**Design review: a three-helix minibinder against a phage protein**

The target is a phage protein, and the chain modelled here may be only one domain of it.

Target sequence: MKATISSPLNRFATRNNTPQKVIAYAAKLGRSTINNYFHGTPIRANEATDIANSMNDSELSYEMANLFLGIPKLFSGDGIYHDLRGLLFTDKREEDEEKASFIKHDIEGLANDPNFTRDDAKNLKAYAFEKLDSTVADLTELNAICEMLGISIMDLFSERLPHYQKLHYMRKDEQAWNKDSH

Starting binder sequence: SREERRIAIEEEIHAKLEAVLREGVSDGDADRIVELLQEVADEYGLTPAEVFGHFNTVQRRMRAQQ

Folding the sequences together gives this model.
């Protein structure tokens, strides 16, 4: 599977003030190869993920996951404030809307009833949208926290994984993030 | 412990990168940045991606301190 990654790469480079030469060095790629990707030369998914892993930037990794696998992106638009204080307000608002939707669409009643109707599906989908909004807002806030700490969400999760395994929230045979796969 | 030794080495790398960045290496001088990263990578036995990761961590922390 091939795609263009010029937009995500340009956003990464601008966000971090990182010259293309430095990106090429970190990714162990030629300068002209990186320049081609910045200008829209199609790239294979494995090559794109190798670059993203070398950059260790949450937003870039989520953009690659969305592009190749359809995983939700983080919020990056100008309809919200992107400083931590603004993201805390956004997260609180989306959480409140999710809780209101839970009550409005009687999700508790739906969960306790074995008969799943077409109306139940409609109500569940309306709730799923609010749940998604809250989830992406949470991840966007977490990214802002990680940026202040100088790490990525991927670093944070990798560090926390043993804890989830100890609690049996995740399997003990979970494979670790393949950060350095070149 | 092994963890304590790893943290101490990591702090040493971060201090070295921070010291050079505070002395006024131009953000626009890509050749100087690559040279710094290669020197640190050689000294500590790091891959380009590993030393770049430390460089990013230091830069992000310095930006957060303004």
């Amino acid at each position: 599977m091939k795609a263009t990654i010029s937009s995500p790469l340009n956003r990464f480079a601008t966000r971090n003030n990182t010259p293309q030469k430095v990106i090429a060095y970190a990714a162990k790629l030629g300068r002209s190869t990186i320049n081609n990707y910045f200008h829209g030369t199609p790239i294979r998914a494995n090559e794109a993920t190798d670059i993203a892993n070398s950059m260790n930037d949450s937003e870039l990794s989520y953009e690659m996951a969305n592009l190749f696998l359809g995983i939700p992106k983080l919020f990056s638009g100008d309809g919200i404030y992107h400083d931590l204080r603004g993201l805390l307000f956004t997260d609180k608002r989306e959480e409140d809307e999710e809780k209101a939707s839970f009550i409005k669409h009687d999700i508790e009643g739906l969960a306790n009833d074995p008969n799943f109707t077409r109306d139940d599906a409609k109500n569940l989908k309306a709730y799923a949208f609010e749940k998604l909004d809250s989830t992406v807002a949470d991840l966007t806030e977490l990214n802002a926290i990680c940026e202040m700490l100088g790490i990525s969400i991927m670093d944070l999760f990798s560090e926390r994984l043993p804890h989830y395994q100890k609690l049996h929230y995740m399997r003990k045979d979970e494979q670790a993030w393949n950060k350095d796969s070149h | 412990s092994r963890e304590e030794r790893r943290i101490a080495i990591e702090e040493e790398i971060h201090a070295k990168l921070e010291a050079v960045l505070r002395e006024g290496v131009s953000d626009g001088d890509a050749d100087r940045i690559v040279e710094l990263l290669q020197e640190v990578a050689d000294e500590y036995g790091l891959t380009p991606a590993e030393v770049f990761g430390h460089f990013n961590t230091v830069q992000r922390r310095m930006r957060a301190q303004q």

The starting design is a small three-helix protein of 66 residues that met the target mainly through helices 2 and 3. In helix 3, the binder's Phe52 sat in a greasy pocket formed by target Phe12, Thr18, Val22, Ala26 and Met55. Beside it, the binder's Val34, Leu37, Gln38 and Pro48 gathered around target Tyr25. Charge framed this core: the binder's Asp31 paired with target Lys21, and its Arg60 paired with target Asp57 and Glu147. Near the end of helix 3, the side chains of Thr57 and Arg61 hydrogen-bonded to the target backbone at Gly150 and Leu149. The changes in binding reported here are predictions, not measurements, and the structures are computed too. Whether any of these designs really binds is unknown. In what follows, "the parent" is the best design so far.

The first variant combined aspartate 31 to tryptophan, proline 48 to glutamate and threonine 57 to histidine, and the short version is that it was predicted to bind the target far worse. In helix 2, Asp31 had paired with target Lys21, while Trp31 found no steady partner. At the start of helix 3, Glu48 still touched target Tyr25 and Lys28 but lost Ala26. His57 kept its predecessor's contacts with target Gly150. Losing the charge pair at position 31 is a likely contributor, though the mutations were not separated. The parent stayed as it was.

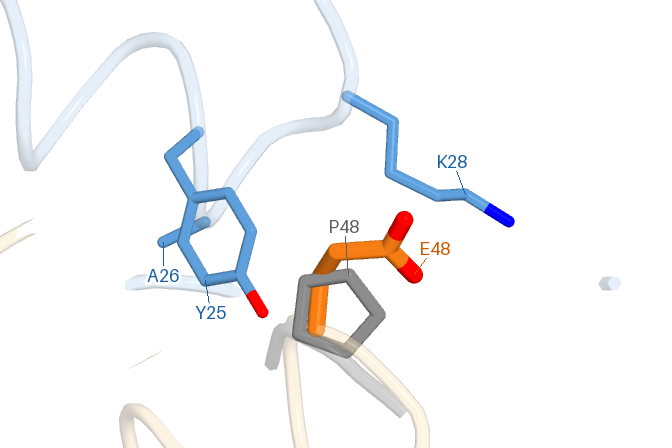
Close-up of proline 48 to glutamate, with the old side chain in gray, the new one in orange and target Tyr25, Ala26 and Lys28 in blue. Dashes in these pictures mark polar contacts in a single prediction; the discussion ignores those that don't recur across predictions.

Versus the parent, the variant with leucine 21 to alanine, asparagine 56 to leucine and arginine 60 to lysine was probably the stronger binder. Position 21, in helix 1, had no steady target contact before or after. In helix 3, the binder's Asn56 had hydrogen-bonded to the backbone of target Met55; Leu56 gave that up and rested against target Asn16. Lys60 kept the salt bridges to target Asp57 and Glu147, as expected of another positively charged side chain, but lost a hydrogen bond to the backbone of target Asn56. These contacts do not show where the gain came from. All three mutations were carried forward into a new parent.

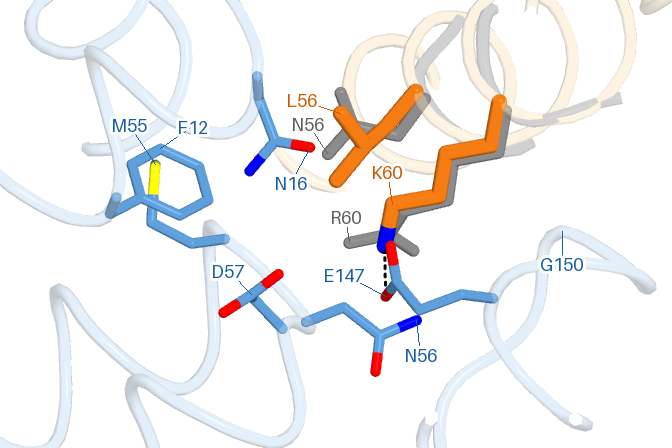
Close-up of arginine 60 to lysine and asparagine 56 to leucine, with target Phe12, Asn16, Met55, Asn56, Asp57, Glu147 and Gly150.

A note on the next variant: with aspartate 31 to tyrosine and threonine 57 to asparagine in place, the binder plausibly bound the target worse. Tyr31 only grazed target Lys21, where Asp31 had formed a salt bridge. Asn57 still lay against target Gly150 but no longer hydrogen-bonded to its backbone, and the neighboring Arg61 lost its own bond to the backbone of target Leu149. Tyrosine carries no negative charge to offer the lysine, which may account for part of the loss. The parent was kept.

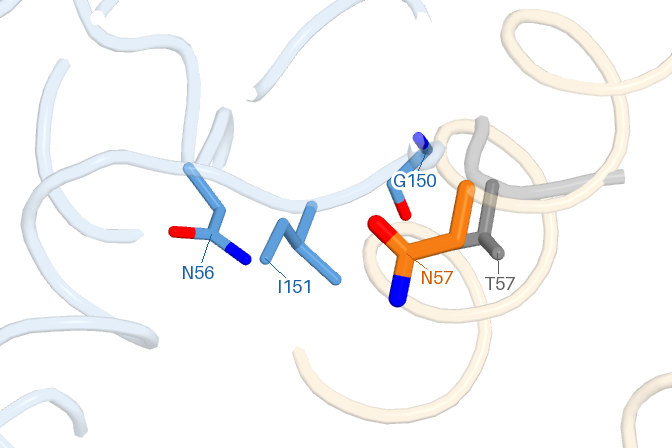
Close-up of threonine 57 to asparagine, with target Asn56, Gly150 and Ile151.

Against the parent, aspartate 31 to glutamate, leucine 37 to valine and leucine 56 to phenylalanine together likely lost on binding, and by a wide margin. In the parent, Asp31 paired with target Lys21, Leu37 covered target Tyr25 and Leu56 rested on target Asn16. The model did not settle on a trustworthy placement for this variant, so its new contacts cannot be read. Glutamate keeps the negative charge, so charge at position 31 was evidently not enough to rescue the combination. The parent did not change.

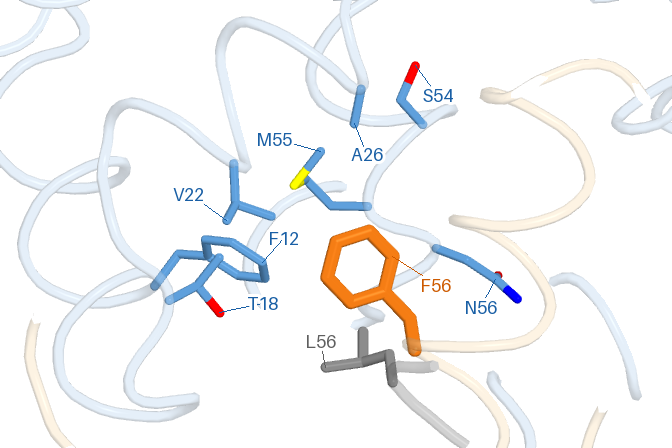
Close-up of leucine 56 to phenylalanine, with target Phe12, Thr18, Val22, Ala26, Ser54, Met55 and Asn56.

Introduced into the parent, valine 34 to leucine and alanine 49 to isoleucine produced a large predicted loss in binding. Val34, in helix 2, had touched target Lys21, Val22 and Tyr25; Leu34 kept only Tyr25. Ala49, early in helix 3, had sat against target Ser54, whereas Ile49 turned up against target Asp180. The binder's Leu37 and Gln38 also lost their contacts with Tyr25. The bulkier side chains may have been too large for this close-fitting surface. Neither mutation was kept.

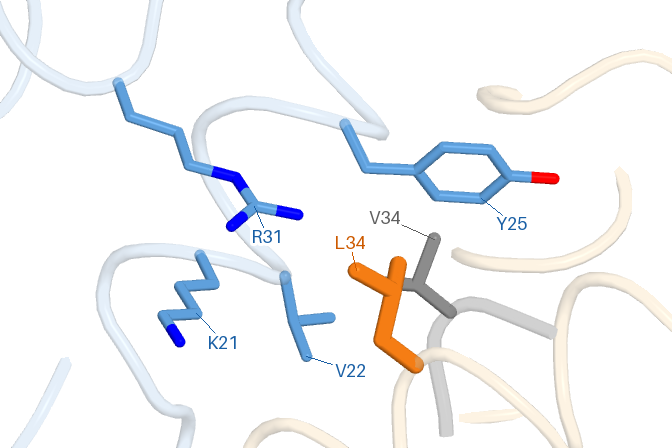
Close-up of valine 34 to leucine, with target Lys21, Val22, Tyr25 and Arg31.

As for the variant with alanine 30 to aspartate, leucine 56 to glutamine and lysine 60 to arginine, it was predicted to bind the target about the same. Asp30, in helix 2, kept the contacts with target Pro19 and Lys21. Gln56 made only light contact with target Phe12, Asn16 and Met55. Arg60 lost both salt bridges, and the binder's Thr57 and Arg61 lost their hold on target Gly150 and Leu149. In partial exchange, Asp31 paired with target Arg31. That new charge pair may have offset some of the losses. With no clear advantage, the variant was set aside.

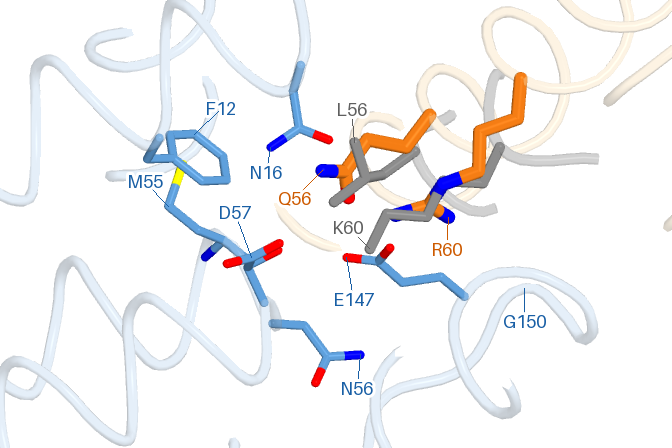
Close-up of lysine 60 to arginine and leucine 56 to glutamine, with target Phe12, Asn16, Met55, Asn56, Asp57, Glu147 and Gly150.

Versus the parent, the variant with leucine 37 to phenylalanine and phenylalanine 55 to valine was probably much the weaker binder. Phe37, in helix 2, still covered target Tyr25 and added target Val22. In helix 3, Phe55 had made only marginal contact with Val22, and Val55 made none that lasted. So small a change in contacts does not explain so large a predicted loss. The parent stood.

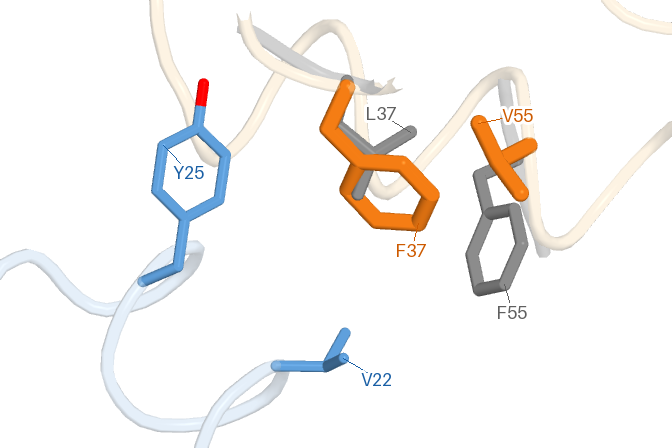
Close-up of leucine 37 to phenylalanine and phenylalanine 55 to valine, with target Val22 and Tyr25.

A note on valine 34 to arginine, glutamine 38 to glutamate and proline 48 to leucine: with these in place, the binder plausibly bound the target far worse. In the parent, all three positions met target Tyr25, with Gln38 also hydrogen-bonding to it. The variant had no dependable modelled pose, so individual contacts cannot be compared. Arg34 would have put a positive charge where Val34 had lain near target Lys21, and that repulsion is a plausible problem. The parent was retained.

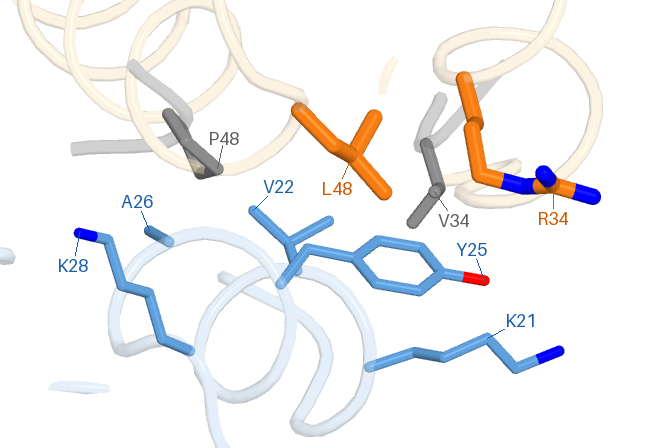
Close-up of valine 34 to arginine and proline 48 to leucine, with target Lys21, Val22, Tyr25, Ala26 and Lys28.

Against the parent, isoleucine 33 to leucine, alanine 49 to leucine and phenylalanine 52 to tyrosine likely lost on binding, again heavily. Leu33 still touched target Val22, and Leu49 still touched target Ser54. Tyr52 stayed in the pocket with target Thr18, Val22, Ala26 and Met55 but lost Phe12. The added hydroxyl may have suited that mostly greasy pocket poorly, although the other mutations could share the blame. None was carried forward.

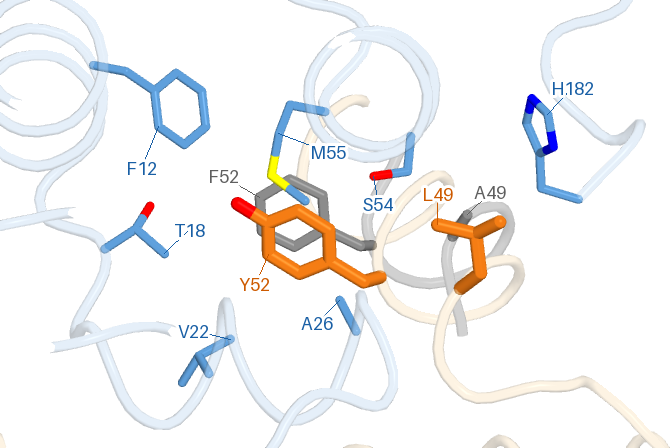
Close-up of phenylalanine 52 to tyrosine and alanine 49 to leucine, with target Phe12, Thr18, Val22, Ala26, Ser54, Met55 and His182.

Introduced into the parent, aspartate 27 to threonine and isoleucine 33 to threonine produced a predicted gain in binding to the target. Position 27, in helix 1, had no steady target contact with either residue. Thr33, in helix 2, still rested on target Val22 despite being more polar than isoleucine. Elsewhere, the binder's Asp31 added a salt bridge with target Arg31 to the one with Lys21, and Ala64 met target Met148. The extra charge pair may have helped, but the contacts do not say which mutation mattered. Both were carried forward into a new parent.

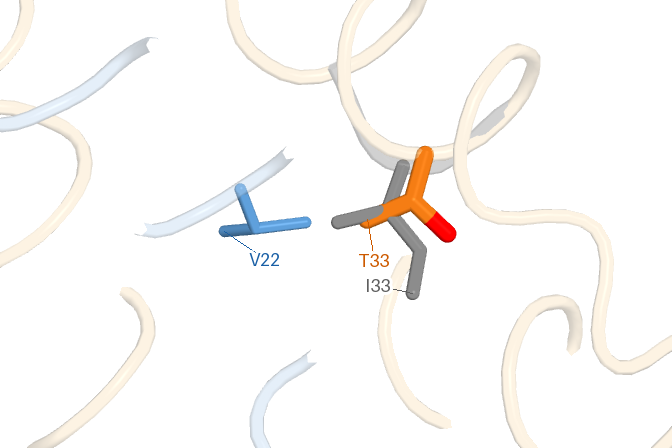
Close-up of isoleucine 33 to threonine, with target Val22.

Next came alanine 30 to leucine with arginine 63 to asparagine, and here the prediction was for far worse binding. Leu30 kept target Pro19 but lost Lys21. Near the end of helix 3, Arg63 had hydrogen-bonded to target Asn16, while Asn63 made no steady contact. Asp31 also lost its pairing with target Arg31. Asparagine is much shorter than arginine and may simply not have reached. The parent was unchanged.

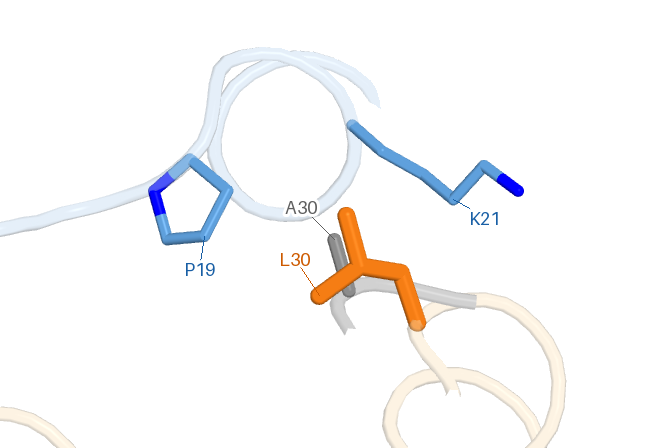
Close-up of alanine 30 to leucine, with target Pro19 and Lys21.

Versus the parent, the variant with lysine 60 to leucine and arginine 61 to lysine was probably the weaker binder by far. Lys60 had paired with target Asp57 and Glu147; Leu60 merely brushed Glu147. Lys61 kept its predecessor's charge but not the hydrogen bond to the backbone of target Leu149. An uncharged leucine cannot pair with acids, which likely contributed to the loss. Both mutations were dropped.

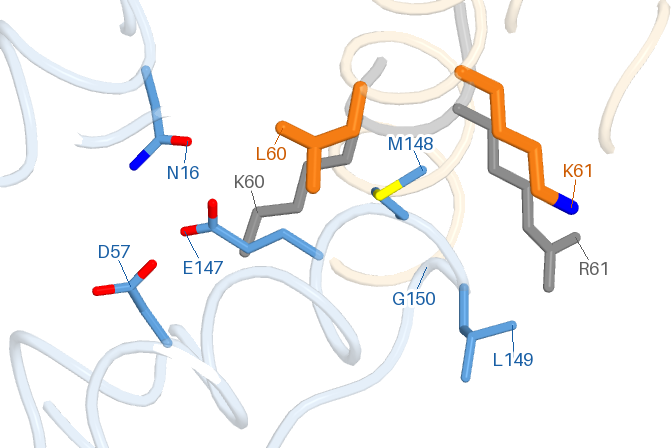
Close-up of lysine 60 to leucine and arginine 61 to lysine, with target Asn16, Asp57, Glu147, Met148, Leu149 and Gly150.

A note on leucine 37 to phenylalanine, valine 51 to proline and lysine 60 to isoleucine: with all three in place, the binder plausibly bound the target far worse. Phe37 still covered target Tyr25, but Pro51, in helix 3, barely reached it. Ile60 lay against target Glu147 without the salt bridges, and the binder's Gln38 lost its hydrogen bond to Tyr25. As with leucine at position 60, the missing positive charge is a reasonable suspect. The parent remained in place.

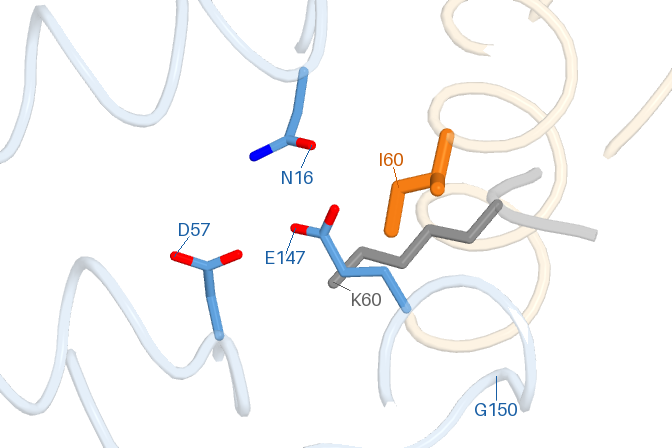
Close-up of lysine 60 to isoleucine, with target Asn16, Asp57, Glu147 and Gly150.

Against the parent, alanine 30 to glutamate, aspartate 31 to serine and phenylalanine 52 to leucine likely lost on binding by a large margin. The parent had Ala30 against target Pro19 and Lys21, Asp31 paired with target Lys21 and Arg31, and Phe52 filling its pocket. No reliable pose emerged for the variant, so what replaced those contacts is unknown. Serine has no charge to offer the two basic residues, one plausible factor among several. The mutations were not kept.

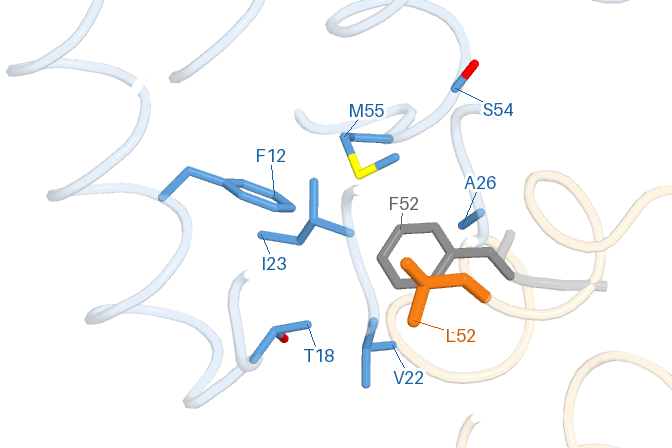
Close-up of phenylalanine 52 to leucine, with target Phe12, Thr18, Val22, Ile23, Ala26, Ser54 and Met55.

Introduced into the parent, alanine 30 to valine, aspartate 31 to serine and proline 48 to tryptophan produced a large predicted loss in binding. Pro48 had rested on target Tyr25, Ala26 and Lys28, next to the contacts made by Ala30 and Asp31. This variant's placement was also too uncertain to interpret. Serine again removed the negative charge facing target Lys21 and Arg31, which may have contributed. The parent was left intact.

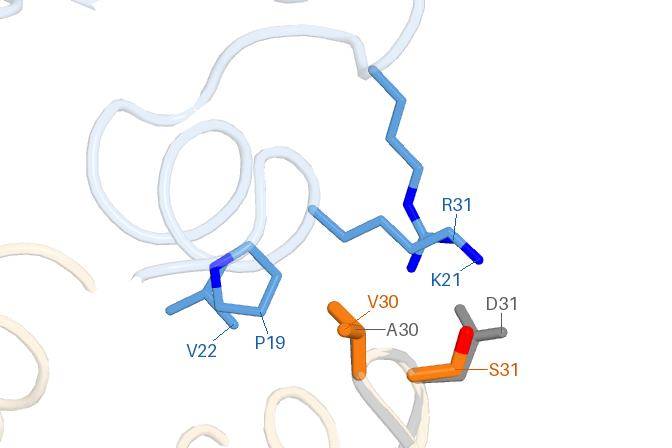
Close-up of alanine 30 to valine and aspartate 31 to serine, with the variant laid onto the earlier design's pose and target Pro19, Lys21, Val22 and Arg31 shown.

The overall best was therefore the parent carrying leucine 21 to alanine, aspartate 27 to threonine, isoleucine 33 to threonine, asparagine 56 to leucine and arginine 60 to lysine. It was predicted to bind far better than the starting design, through a confidently modelled interface.

Final binder sequence: SREERRIAIEEEIHAKLEAVAREGVSTGDADRTVELLQEVADEYGLTPAEVFGHFLTVQKRMRAQQ

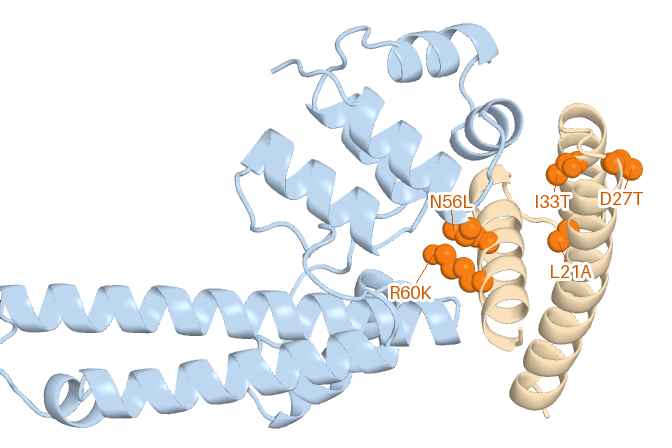
The whole final complex, with the target in pale blue, the binder in pale orange and the side chains that differ from the start as orange spheres.

For this target, the predictions favor a greasy center with charged edges. Phenylalanine at position 52 suits the pocket around target Phe12, Val22 and Met55; tyrosine and leucine there both appeared in much weaker combinations. Around target Tyr25, they favor keeping Val34, Leu37, Gln38 and Pro48, since every replacement tried came in a losing set. Small alanine looks safest at position 49, and also at 30, where aspartate was tolerated in a mixed variant but larger leucine, valine and glutamate were not. Position 31 appears to want aspartate facing target Lys21 and Arg31, and even glutamate failed in company. Position 60 wants a positive charge near target Asp57 and Glu147: lysine served best, arginine was tolerated, and leucine and isoleucine are best avoided. Thr57, Arg61 and Arg63 look worth keeping for their hydrogen bonds. Position 56 accepted leucine, and threonine at 33 came with a gain. Most mutations were tested together, so these remain leanings to check one at a time.